Shaping a minibinder for a Caballeronia DUF1488 protein

The target was a DUF1488 domain-containing protein from Caballeronia, or possibly one domain of it. Its binding site combined an exposed strand near the amino terminus, a hydrophobic patch on the neighboring strands, and several polar loops.

The target sequence: MTSKLSIHATISADRASVSFVAFSREQAIQCNITRKALEQCFWAPAGASDERLLKALSDGYERISARVHRKFLAHPSSSVHLDVIDFSS

The starting design, a 94-residue minibinder: SGFTLEELIQLARILLASGPSPADRENLMILYNGMMSLKRIIDAAGGKLEVAPDLMRAMARVAMKVARKLGRVNPRARRRVRRHLRRVRRRLQQ

In silico complex, binder last:
């Protein structure tokens, strides 16, 4: 069975963030989301393993990519950083 | 899209070599570096991993937007892109 790769994500050396490339319309955007955001605002338990952290990103990707899109539209840039503040009502 | 990852990488190379605007070059470089990272992972997996169709389509949209923009102002780029796309279409008809 061949697995399908829907996103390429890399955990930072200090394990405090996850980098990934997102797409908004016809723009590639270099993105970064903090571990804290994945743990506090998505489904990663506190102290999550790398695998659980990447799963939380994958499971929450609709919300995460929508926020990337909104931040990109407000301040067009080739990069977007996401933290807990970005998912606080 | 009907691109393979290799075909999309080659299209990005053609576009980067064609002198895109600074903004389009940056867009293409983020795409290209992402595709090269995917290629390394897929090659290492020995046939057990492939790029999901939705991701392929998203990457193709970026490359094709730049291809259309460059084609409007650079006839040489337009010809090189059309030749590559013709090659892709021929493969898809096999």
């Amino acid at each position: 069975m061949t697995s399908k790769l829907s996103i390429h994500a890399t955990i930072s050396a200090d394990r405090a963030s996850v980098s990934f490339v997102a797409f908004s319309r016809e723009q590639a955007i270099q993105c970064n989301i903090t571990r804290k955001a994945l743990e506090q605002c998505f489904w990663a338990p506190a102290g999550a393993s790398d695998e659980r952290l990447l799963k939380a990103l994958s499971d929450g990707y609709e919300r995460i990519s929508a926020r990337v899109h909104r931040k990109f539209l407000a301040h067009p840039s080739s990069s977007v950083h996401l933290d807990v503040i970005d998912f606080s009502s | 899209s009907g691109f393979t990852l290799e075909e999309l990488i080659q299209l990005a190379r053609i576009l980067l070599a064609s002198g895109p605007s600074p903004a389009d070059r940056e867009n293409l470089m983020i795409l290209y570096n992402g595709m090269m990272s995917l290629k390394r992972i897929i090659d290492a997996a020995g046939g057990k991993l492939e790029v999901a169709p939705d991701l392929m389509r998203a990457m193709a949209r970026v490359a094709m937007k730049v291809a259309r923009k460059l084609g409007r102002v650079n006839p040489r780029a337009r010809r090189r892109v059309r030749r590559h796309l013709r090659r892709v279409r021929r493969r898809l008809q096999q």

All structures here were modelled, and all effects on binding were predicted from those models rather than measured.

At the start, the binder's short strand paired with the backbone of target Ser3 and Leu5, while its second and third helices gathered around target Phe23. Each mutant was made from, and compared with, the best design up to that point, which we'll call the parent sequence.

We begin in the binder's third helix with Val62→His. The valine rested against target Phe23, Glu26 and Gln27. The mutation was predicted to render the binder far less potent at binding the target. No reliable arrangement of the complex emerged, so we can only infer that a larger, polar ring fitted poorly beside the phenylalanine.

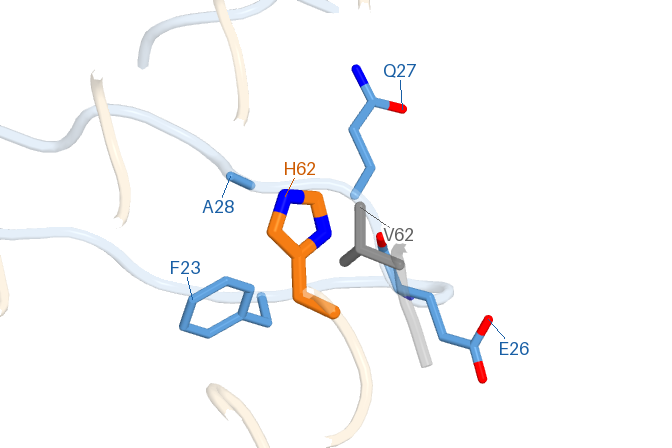
Val62→His near target Phe23, Glu26 and Gln27, with the old side chain in gray, the new one in orange and target residues in blue. Only one of the repeated predictions is pictured each time, with dashes for its possible hydrogen bonds; the text goes by what most predictions agree on, which may be fewer bonds.

One turn back along that helix came Ala58→Trp, replacing a methyl group that touched target Phe23. Set against the parent sequence, this mutant's predicted affinity came out far behind. The model could not place the binder with confidence. Probably a space suited to alanine had no room for tryptophan's double ring.

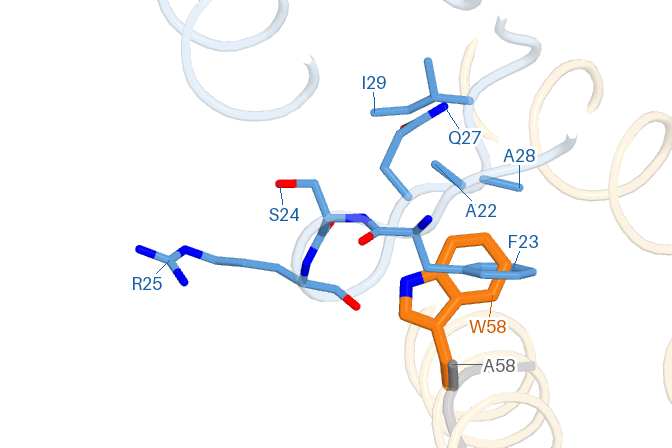
Ala58→Trp, laid onto the earlier design's pose, with target Phe23 and its neighbors.

Arg61→His changed a binder residue that only grazed target Arg25 and Glu26. In its presence, modelled binding appeared greatly diminished, and the binder's position became uncertain. Arginine may have offered a favorable charge near the target glutamate, but such faint contacts don't explain so large an effect.

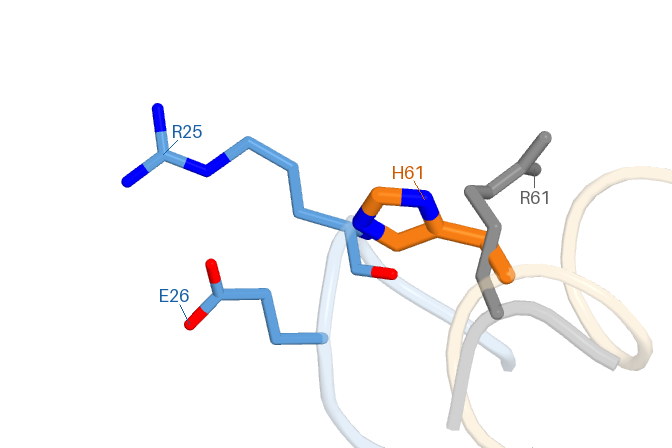
Arg61→His beside target Arg25 and Glu26.

Leu55→Gln put a polar amide where the binder's leucine lay against target Ser6 and Phe23. The resulting complex was predicted to be tighter than with the parent sequence. Glutamine kept both contacts and added a hydrogen bond to the Ser6 backbone, plausibly suiting a border between greasy and polar surfaces. Nearby, binder Leu38 traded target His8 for Ile7, and binder Ile41 gained target Leu5. Gln55 was carried forward.

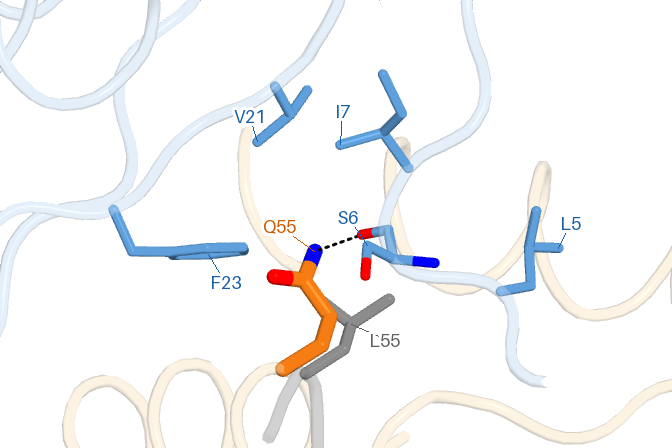
Leu55→Gln among target Leu5, Ser6, Ile7, Val21 and Phe23.

In the binder's second helix, Glu26→Lys reversed the charge of a residue that touched and hydrogen-bonded to target Ser78. Per the model, this probably impaired recognition of the target. Lysine merely brushed target Ser77. A carboxylate can accept a hydrogen bond from serine and a charged amine cannot, which may account for the difference.

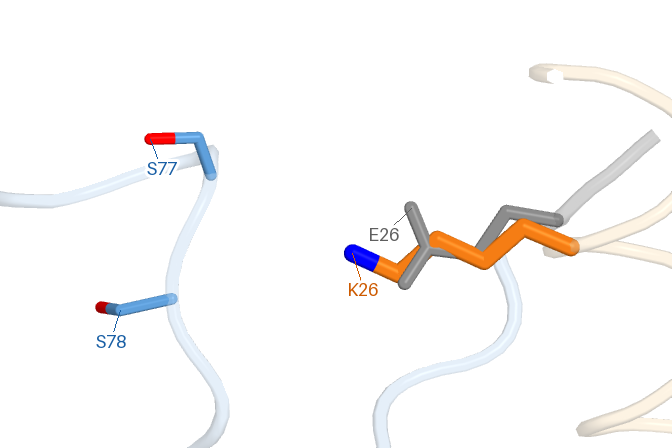
Glu26→Lys with target Ser77 and Ser78.

Farther along that helix, Ile41→Glu replaced a side chain nestled against target Leu5 and His8. Introducing it sharply lowered the predicted affinity, and the model found no convincing way to seat the binder. The likely cost was losing hydrophobic contact while pushing a charge against the target's leucine.

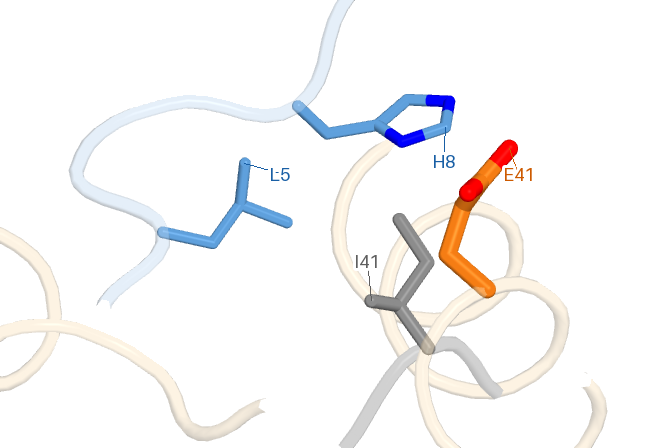
Ile41→Glu with target Leu5 and His8.

Next came Asn27→Trp. This binder asparagine hydrogen-bonded to the backbone of target Glu26 and Ala28, and also leaned on and bonded to target Gln27. The mutation rendered the binder far less potent in the prediction, with no trustworthy bound structure. A compact amide both donates and accepts hydrogen bonds, and a bulky indole presumably could not stand in for it.

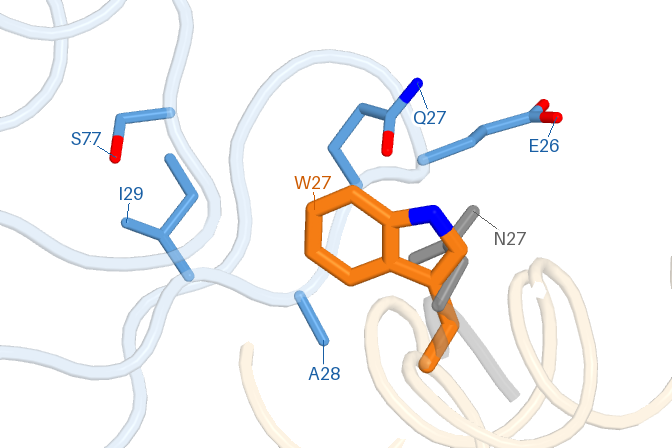
Asn27→Trp near target Glu26, Gln27, Ala28 and Ile29.

Ile30→Met altered the binder residue lying on target Val21 and Ala28. Its computed affinity came out behind that of the parent sequence. Methionine kept those partners and reached target Ile29 and Gln30 too, but binder Glu26 lost its hold on target Ser78, and binder Asn27 lost its hydrogen bond to target Gln27. The longer side chain may have gained its reach at its neighbors' expense.

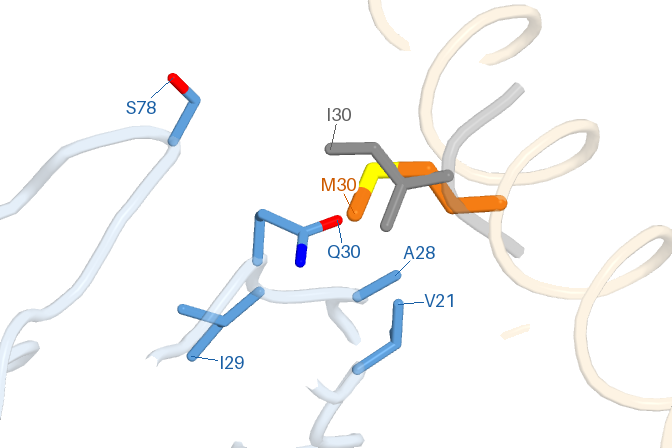
Ile30→Met among target Val21, Ala28, Ile29, Gln30 and Ser78.

Glu50→Phe takes us to the binder's strand. The glutamate touched target Thr2, formed a salt bridge with target Lys4, and paired through its backbone with target Ser3 and Leu5. With phenylalanine present, predicted binding appeared much diminished, and the model settled on no dependable complex. Removing the charge pair may have unsettled the strand pairing as well.

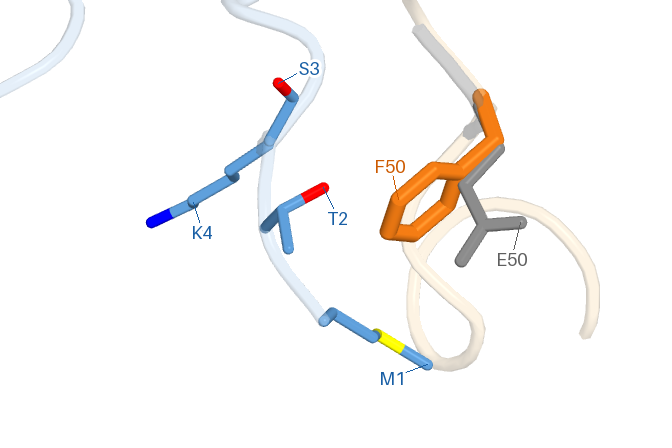
Glu50→Phe alongside target Met1, Thr2, Ser3 and Lys4.

Ile42→Val trimmed a side chain in the binder's second helix that only skimmed target Leu5. The modelled complex was likely about as tight as with the parent sequence, which was retained. Valine skimmed the same leucine, suggesting that the extra carbon contributed little. Binder Asn27 lost its hydrogen bonds to target Glu26 and Gln27 without evident cost.

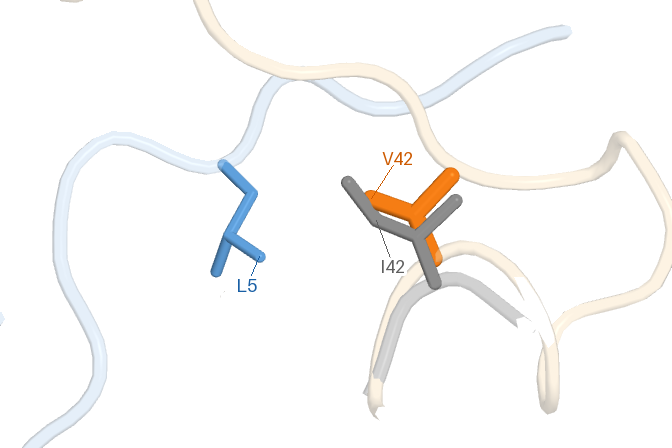
Ile42→Val next to target Leu5.

Leu31→Phe placed an aromatic ring where the binder's leucine met target Phe23. According to the model, it probably impaired recognition severely, and no credible binding arrangement was found. Two aromatic rings can pack well, but they need the space and angle to do so, and this spot perhaps offered neither.

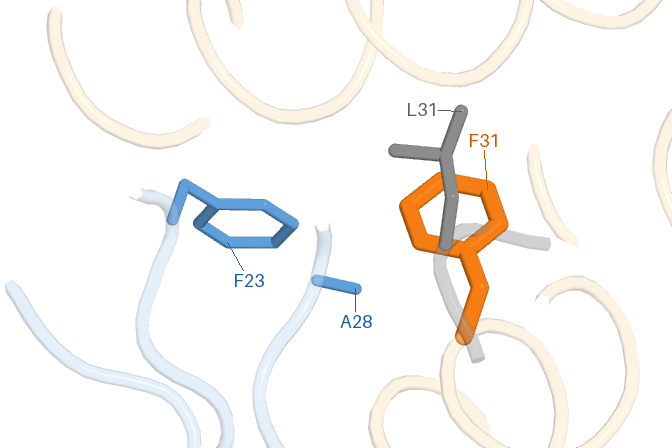
Leu31→Phe with target Phe23 and Ala28.

Ile41→Asp returned to the binder isoleucine that sat against target Leu5 and His8. Introducing aspartate greatly lowered the computed affinity and left the bound geometry unresolved. Both acids had now behaved alike here, supporting the inference that this patch disfavored negative charge at either side-chain length.

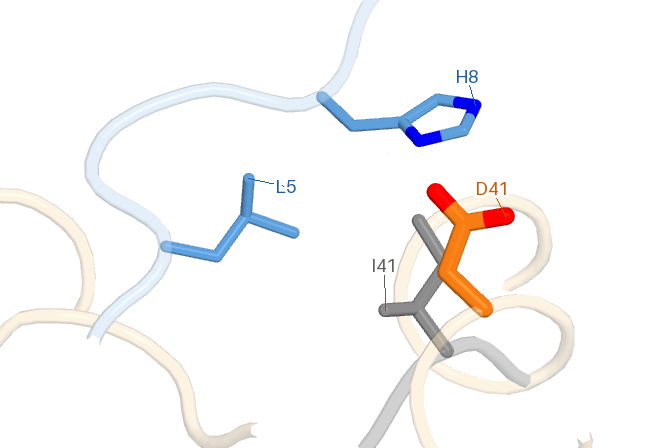
Ile41→Asp with target Leu5 and His8.

Leu92→Gln lay in the binder's fourth helix, where leucine made no consistent contact with the target. The mutation was predicted to leave the binder neither more nor less potent. Glutamine made no consistent contact either, as one would expect away from the interface, although binder Ala52 picked up target Ser6. The mutation was not kept.

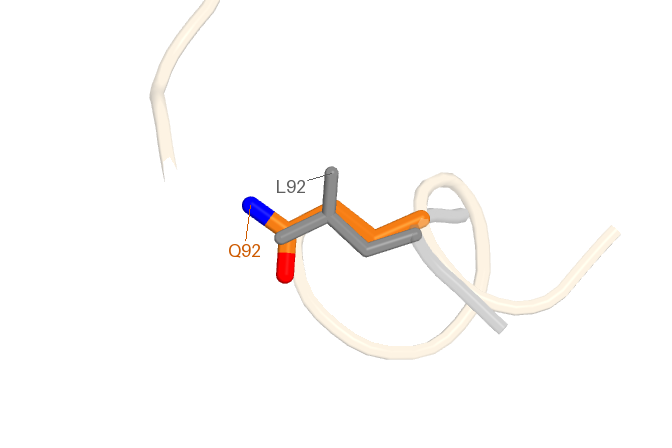
Leu92→Gln, with no target residue close enough to be drawn.

Back on the binder's strand, Val51→Met replaced a residue in glancing contact with target Leu5. Against the parent sequence, its predicted affinity came out behind. Methionine only brushed target Lys4 and Leu5. Elsewhere, binder Gln55 lost target Phe23, binder Asn27 lost its bond to target Gln27, and binder Leu38 shifted from target Ile7 to His8. Valine's branched shape favors strands, so it may have helped by holding this segment in place.

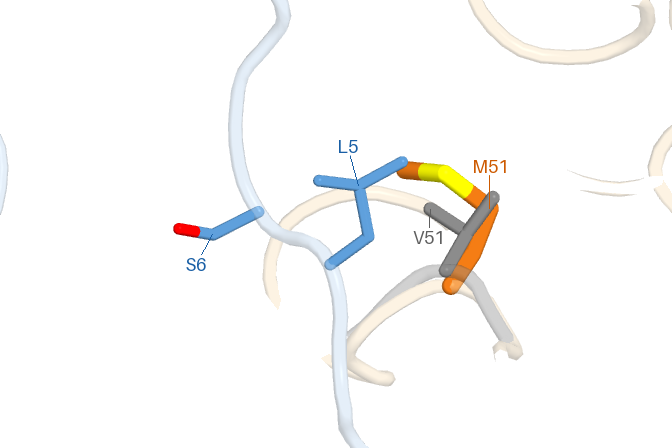
Val51→Met near target Leu5 and Ser6.

Glu26→Arg again replaced the binder's hydrogen-bonding partner for target Ser78. In the presence of arginine, computed binding appeared diminished. The new side chain found no lasting partner, and binder Asn27 lost its bonds to target Glu26 and Gln27. As with lysine, a long, positive donor seemed a poor substitute for an acceptor.

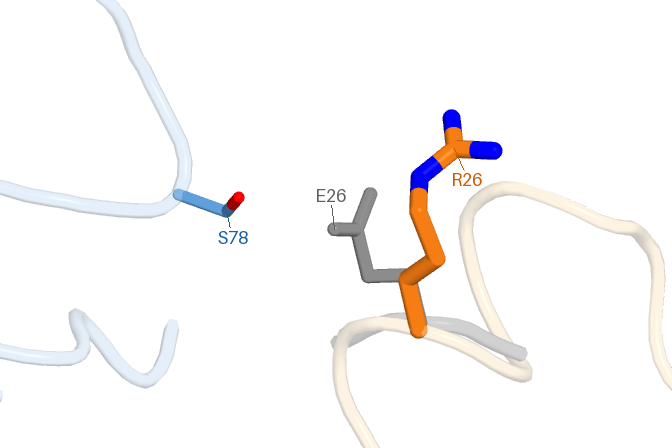
Glu26→Arg beside target Ser78.

Gln55→Asp changed the binder glutamine that bonded to the backbone of target Ser6 and touched target Phe23. The predicted complex was likely far looser than with the parent sequence. Aspartate touched target Ser6 and Ile7 and hydrogen-bonded to both, but no longer reached Phe23, and binder Asn27 lost its bond to target Gln27. The new bonds apparently could not pay for a shorter, charged group at a hydrophobic border.

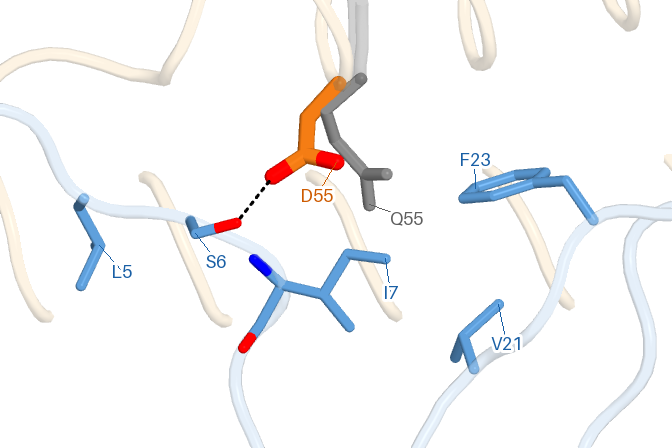
Gln55→Asp among target Leu5, Ser6, Ile7, Val21 and Phe23.

Leu38→Phe enlarged a residue in the binder's second helix that rested on target Leu5 and Ile7. Per the model, it probably enhanced recognition. The ring spanned target Leu5, Ser6, Ile7 and His8, while binder Ile30 gained target Ile29 and binder Ala52 gained target Ser6. Broader packing seemingly outweighed the loss of hydrogen bonds from binder Asn27 to target Glu26 and Gln27, and from binder Gln55 to target Ser6. Phe38 joined Gln55 in the parent sequence.

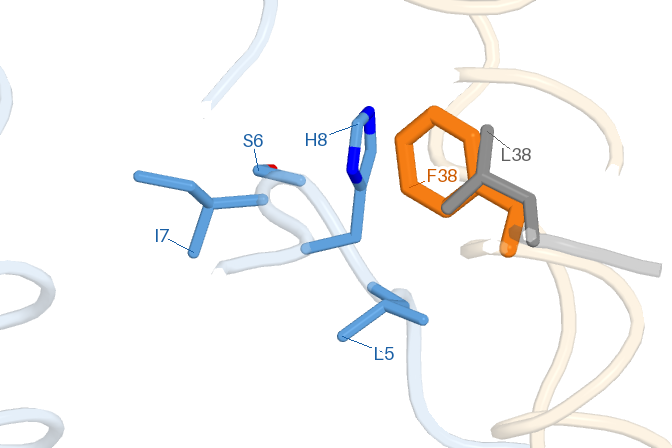
Leu38→Phe with target Leu5, Ser6, Ile7 and His8.

One turn away, Gly34→Leu added a side chain where the binder scarcely reached target His8 and Val21. Introducing it raised the predicted affinity. Leucine settled onto target Val21 and Phe23, and binder Gln55 and Val62 made steadier contact with that ring, though binder Ile30 let go of target Ile29 and Gln30. Leucine probably filled a hydrophobic gap, and it also favors a helix more than glycine does. This mutant became the parent sequence.

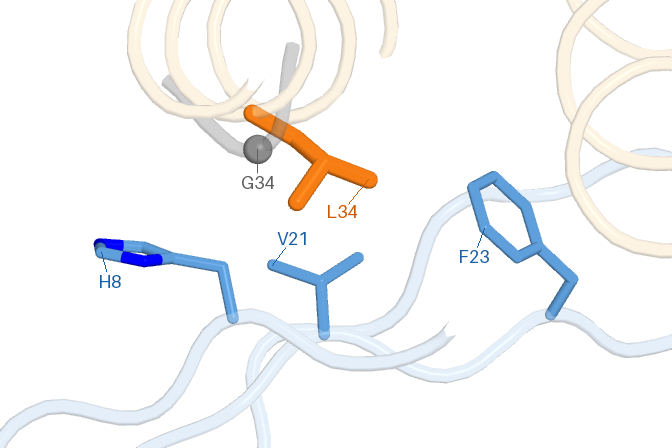
Gly34→Leu with target His8, Val21 and Phe23.

Ala52→Leu fell in the loop after the binder's strand, where alanine touched target Ser6 and made a backbone hydrogen bond with target Leu5. The mutation was predicted to render the binder less potent. Leucine preserved both interactions and also reached target Lys4, so the contacts don't explain the result.

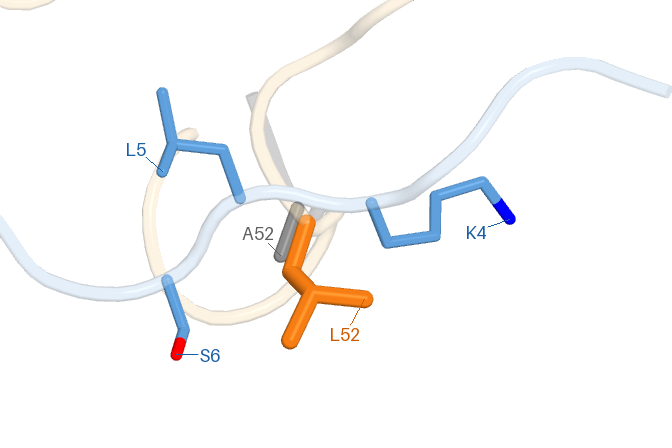
Ala52→Leu alongside target Lys4, Leu5 and Ser6.

The best design overall therefore carried Leu55→Gln, Leu38→Phe and Gly34→Leu. Its predicted binding was far better than the starting design's, and its interface was modelled with confidence.

Its sequence: SGFTLEELIQLARILLASGPSPADRENLMILYNLMMSFKRIIDAAGGKLEVAPDQMRAMARVAMKVARKLGRVNPRARRRVRRHLRRVRRRLQQ

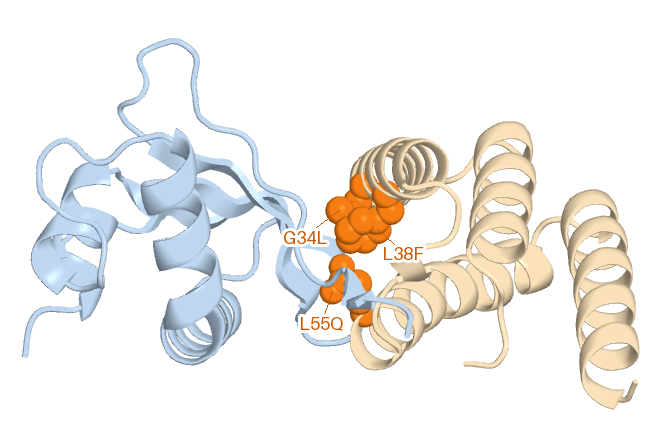
The whole final complex, with the target in pale blue, the binder in pale orange and the side chains that differ from the start as orange spheres.

So what did this target want from a binder? The predictions favored a closely fitted hydrophobic surface around target Val21 and Phe23, supplied by binder Ile30, Leu31, Leu34, Ala58, Met59 and Val62, with a neutral glutamine at position 55 on its rim. Along target Leu5 to His8, they favored an aromatic ring at binder position 38 and a hydrophobic side chain at 41.

Around that core, the favored design paired the backbone of binder Lys48, Glu50 and Ala52 with the target's first strand, with Glu50 also facing target Lys4. It kept an acceptor at binder position 26 for target Ser78, and a small amide at 27 for the backbone of target Ala28. Binder Val51, Ala52 and Arg61 were each preferred to the one replacement tried, for less clear reasons.

The predictions argued against acids at binder positions 41 and 55, positive charge at 26, methionine at 30, and rings at 27, 31, 50, 58 and 62. Added bulk paid off at 34 and 38, where there seemed to be room for it, but extra contacts alone were no guarantee of better predicted binding.